Fitting a minibinder to a Bifidobacterium response regulator

The surface this binder covers is a stretch of helix rich in leucine and methionine, with an arginine at one end and, nearby, loops that expose a phenylalanine and a serine. It belongs to a LuxR family two-component transcriptional regulator from Bifidobacterium. Nothing here was measured: the structures and the effects on binding are all computational predictions.

Target sequence: MYDSRRFSLAVVDNDPLTVKMLTLLVRRDLPEVDVTWACRRGRDAVARCLSAESRPDVLLVDMSLEGLGGVEVCRRIRAATADVVLIGVTSFSLEHYAADALAAGAQCVRDKARVADICDAAVALVNGHTPRARYVSDMTAAQSHALLVKHSEADADASGTPPDTIAAITSLTDREREVMRLCAQGRSSREIGEMLGVGESSVKTYVMRAARKLGARNRTQAVAEWLMLQD

Starting binder sequence: SPELHRVKHALRHNETFVALFKAYLEELQSQWRRIMGTGERRTPAGQRRLAEIKRLYPHYKGKYEAKKARVAELEAQLAEVLRRLAQ

The 87-residue binder meets the target mainly through its first helix. Mutations are always in the binder, and every target residue is labelled as such.

Problem: What does R12->M + T16->L, in the first helix, do to the starting design?

Solution: The predicted effect is negative. R12 originally rests against target F92, while T16 hydrogen-bonds to target S91 and touches target K112 and A113. The mutant cannot be placed reliably. Leucine lacks threonine's hydroxyl, which may matter, but either mutation could be responsible.

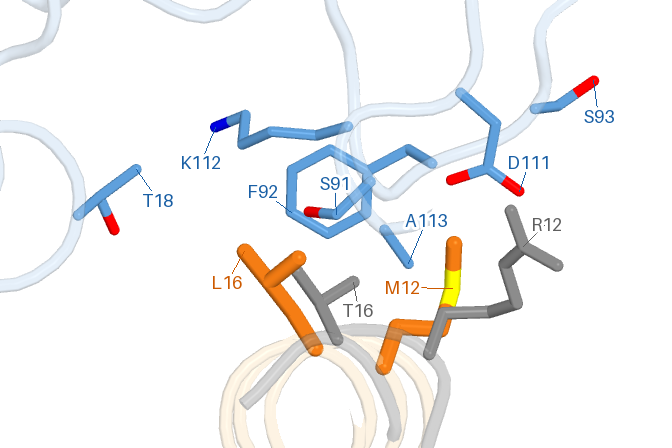
R12->M + T16->L near target S91, F92 and K112, with old side chains gray, new ones orange and target residues blue. Throughout, dashed lines are the polar contacts of just the one model drawn; a bond that most other predictions lack is treated as absent in the text.

Problem: How does the start fare with R12->L + H13->V?

Solution: It is less likely to bind, by the model, and has no dependable binding position. H13 has no stable contact to lose, so the cost may lie in replacing R12, whose long, flat-tipped side chain suits the ring of target F92.

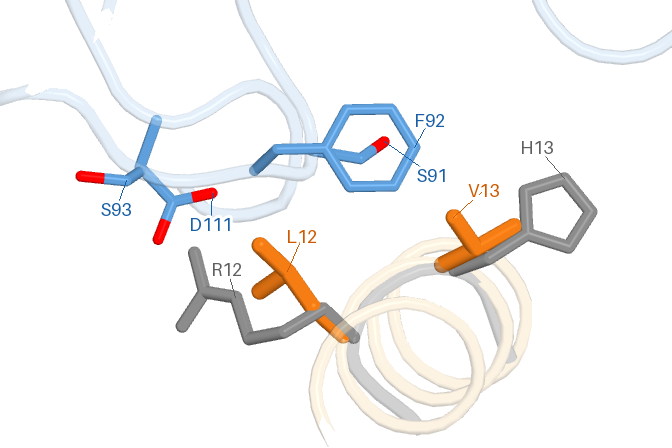
R12->L + H13->V, overlaid on the earlier pose beside target S91 and F92.

Problem: What about T16->I + L20->F, further along the helix?

Solution: This is a predicted loss, and the binder's placement becomes uncertain. Isoleucine offers target S91 no side-chain hydrogen bond, and a rigid phenylalanine may fit poorly where L20 nestles against target M21 and L25.

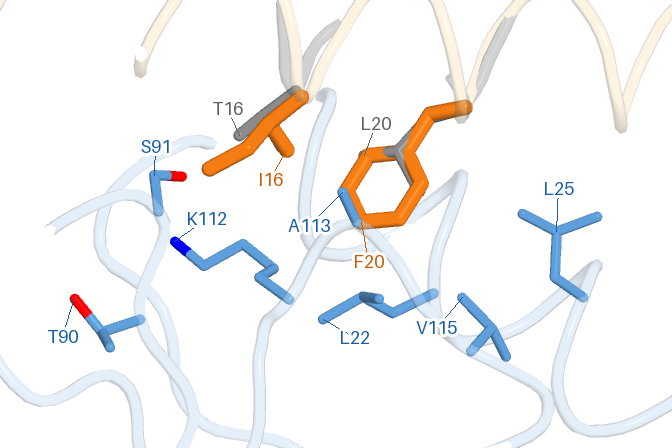
T16->I + L20->F, overlaid on the earlier pose near target L25, S91 and A113.

Problem: What happens when F17->K + A23->E introduces two charges?

Solution: The pair is predicted to be damaging. F17 and A23 lie against target L17 and L25 respectively, and the mutant yields no convincing complex. Charged groups probably pay to shed water beside these greasy leucines.

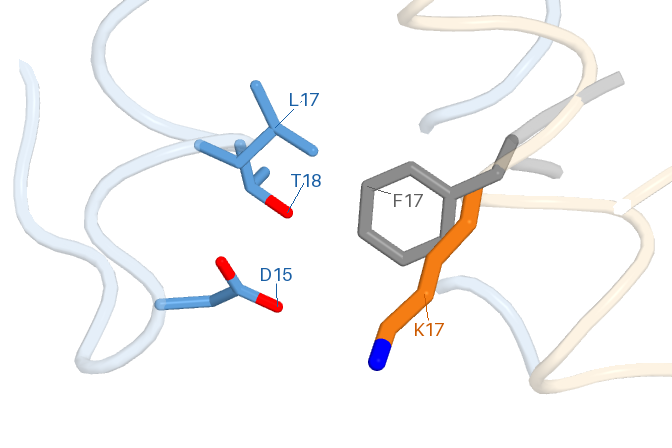
F17->K, overlaid on the earlier pose by target D15, L17 and T18.

Problem: How does F17->L + L20->Q compare with the start?

Solution: The modelled interface deteriorates, so the start remains the best design so far. No clear pose emerges. Leucine keeps position 17 hydrophobic, whereas glutamine brings a polar amide to the spot facing target M21 and L25, making it the likelier culprit.

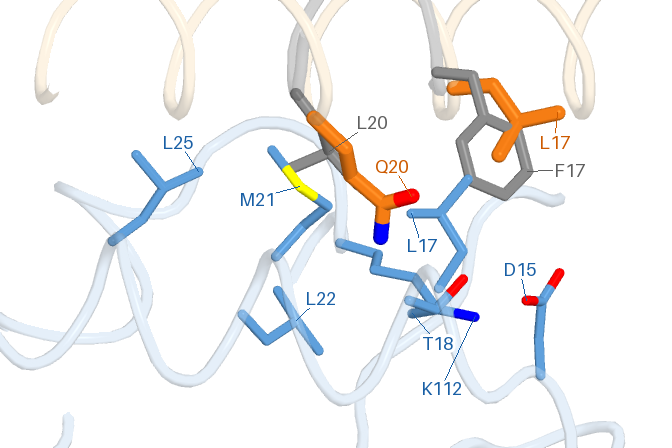
F17->L + L20->Q, overlaid on the earlier pose near target L17, M21 and L25.

Problem: And if the pairing is H9->R + F17->L?

Solution: The result is a large predicted gain, and both mutations are carried forward. R9 takes over histidine's contact with target F92, and binder L17 still meets target L17. H13 now reaches target D15, and L20 adds target L22. The smaller residue at 17 may let the helix settle closer, though neither mutation is tested alone.

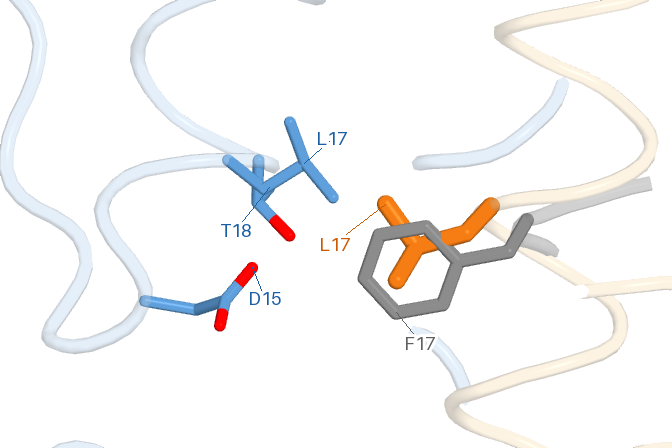
F17->L beside target D15, L17 and T18.

Problem: What does H13->N do to this new best design?

Solution: It makes binding far less likely, by the model. H13 lies against target D15, and with asparagine the binder has no reliable placement. Both side chains are polar, so the ring's shape and reach may be what counts.

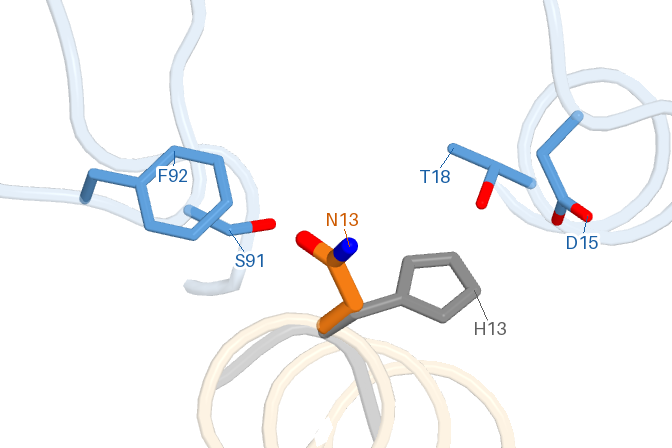
H13->N, overlaid on the earlier pose among target D15, T18 and F92.

Problem: What comes of F21->L + Y60->E, which changes both the first and second helices?

Solution: The pair is predicted to be tolerated, with little net change, and is not kept. Position 21 retains target M21 but loses target L17, and Y24 loses target L25. Position 60 trades contact with target M21 for a salt bridge to target K20, which also has the binder's positive K63 close by. Attraction, repulsion and lost packing may roughly cancel.

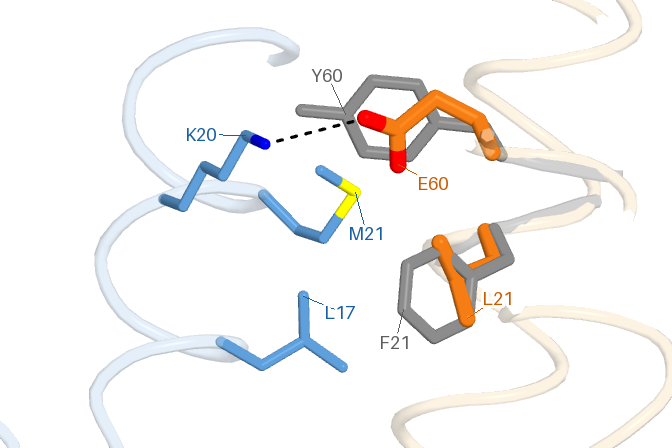
F21->L + Y60->E near target L17, K20 and M21, with the old binder overlaid on the new pose.

Problem: How does the design respond to L20->W + K63->M?

Solution: The predicted effect is strongly negative, with no trustworthy pose. L20 sits among target M21, L22, L25 and A113, while K63, on the second helix, only grazes target L17. Tryptophan crowding that enclosed site is the more plausible cause.

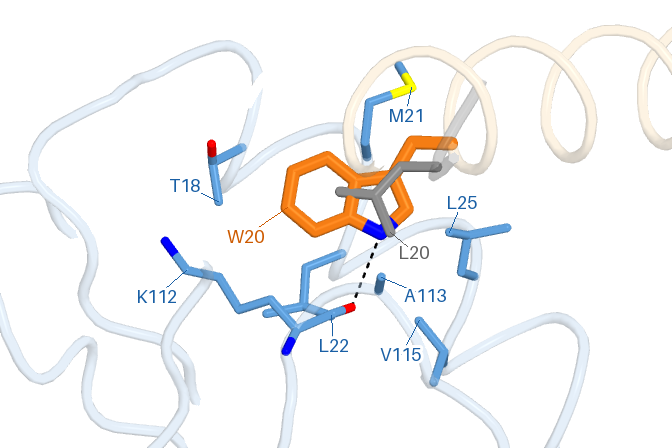
L20->W among target M21, L22, L25 and A113.

Problem: What is the effect of E27->F, at the edge of the interface?

Solution: The modelled interface improves greatly, and F27 joins the best design so far. Both glutamate and phenylalanine lie against target R28, and a backbone hydrogen bond from A23 to that arginine is lost. The contacts alone do not explain the gain. Glutamate makes no salt bridge here, and an aromatic face may offer arginine a better surface.

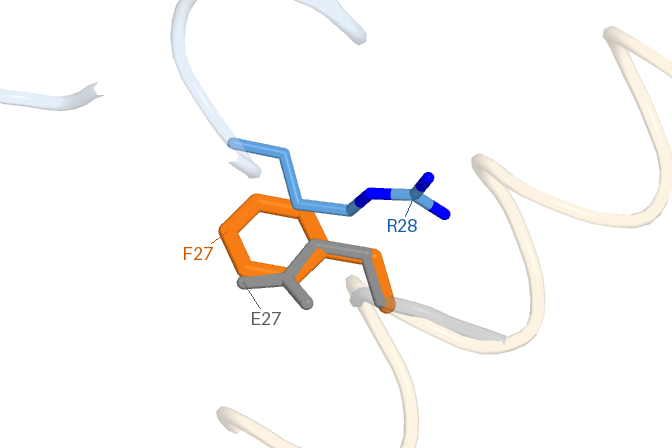
E27->F next to target R28.

Problem: Where does R9->K + Y24->A lead?

Solution: To a large predicted loss. R9 touches target F92, and Y24 spreads across target M21, L24 and L25. Neither replacement holds a consistent contact, and the binder moves. Alanine cannot cover what tyrosine does, a likely cause, though lysine may contribute.

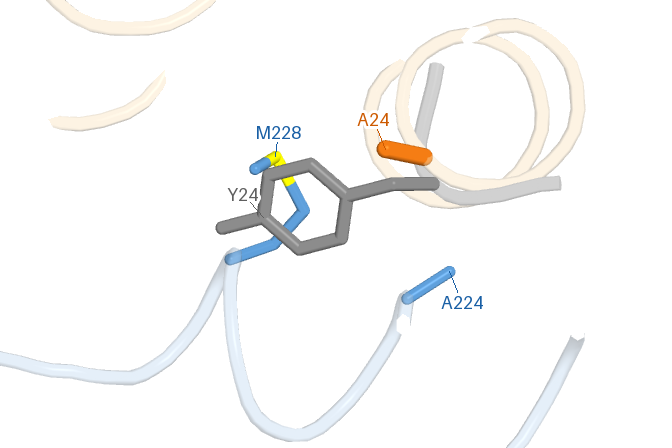
Y24->A with target A224 and M228, the old binder overlaid on the new pose.

Problem: What does L20->R do by itself?

Solution: It is predicted to be severely damaging. Leucine fits among target M21, L22, L25 and A113, whereas the mutant finds no convincing position. A long, charged side chain probably cannot be buried among these nonpolar neighbours.

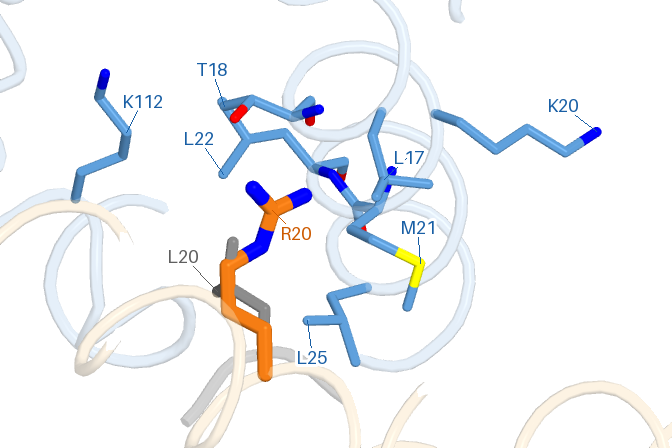
L20->R, overlaid on the earlier pose near target M21, L22 and L25.

Problem: How does Y24->V + F27->Q turn out?

Solution: The mutant is much less likely to bind, by the model, and its pose is unresolved. It removes the ring covering target M21, L24 and L25 and the ring against target R28. Valine and glutamine presumably offer too little flat surface, though their effects cannot be separated.

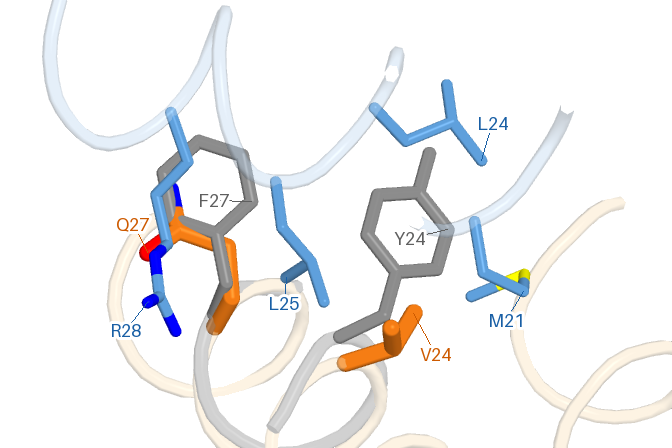
Y24->V + F27->Q, overlaid on the earlier pose along target M21, L24, L25 and R28.

Problem: What follows from R9->H + K63->I?

Solution: The pair is predicted to be advantageous, and both mutations stay. The restored H9 touches target F92 as arginine does, and I63, like lysine, just brushes target L17. Binder L17 gains target T18, and Y60 gains target L24. Removing a positive charge near target K20 may help, but neither mutation can take sole credit.

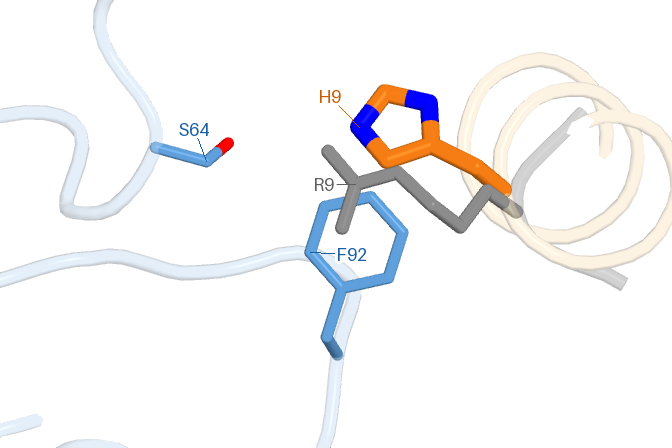
R9->H with target S64 and F92.

Problem: What does R12->I + F27->R change?

Solution: The modelled interface deteriorates, and the mutant is set aside. I12 keeps target F92 and adds target S91, while R27 leaves target R28 for target L25 and a salt bridge with target D29. The binder shifts, bringing its R49 near target R28. That repulsion and the missing ring may outweigh the new contacts.

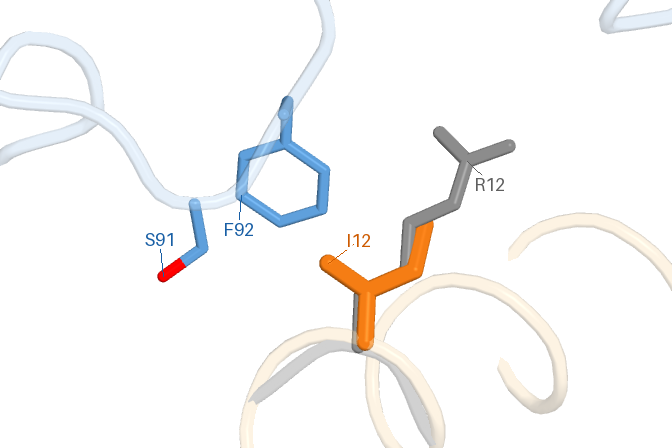
R12->I beside target S91 and F92, with the old binder overlaid on the new pose.

The best design overall is: SPELHRVKHALRHNETLVALFKAYLEFLQSQWRRIMGTGERRTPAGQRRLAEIKRLYPHYKGIYEAKKARVAELEAQLAEVLRRLAQ

It differs from the start by F17->L + E27->F + K63->I, a large predicted gain, and its interface is modelled with confidence.

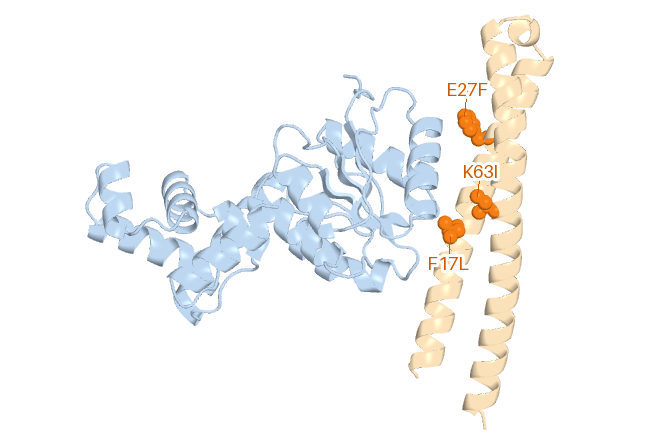
The final complex, with the target pale blue, the binder pale orange and side chains that differ from the start as orange spheres.

For this target, the predictions favor a helix with a hydrophobic centre of well-matched size. Leucine at 20 sits among target M21, L22, L25 and A113, and every mutant that makes it bulkier, polar or charged is a predicted loss. Around it, binder L17, F21, A23 and Y24 cover the target helix, supported by Y60. Positions 21 and 60 have some latitude, at least when changed together.

At one end, the predictions favor phenylalanine at 27 against target R28. At the other, they favor keeping histidine at 13 by target D15, threonine at 16 for its hydrogen bond to target S91, and R12 with histidine or arginine at 9 against target F92. They argue against charges facing the target's leucines, small residues at 24 and positive groups near target R28, although much of that evidence comes from paired mutations.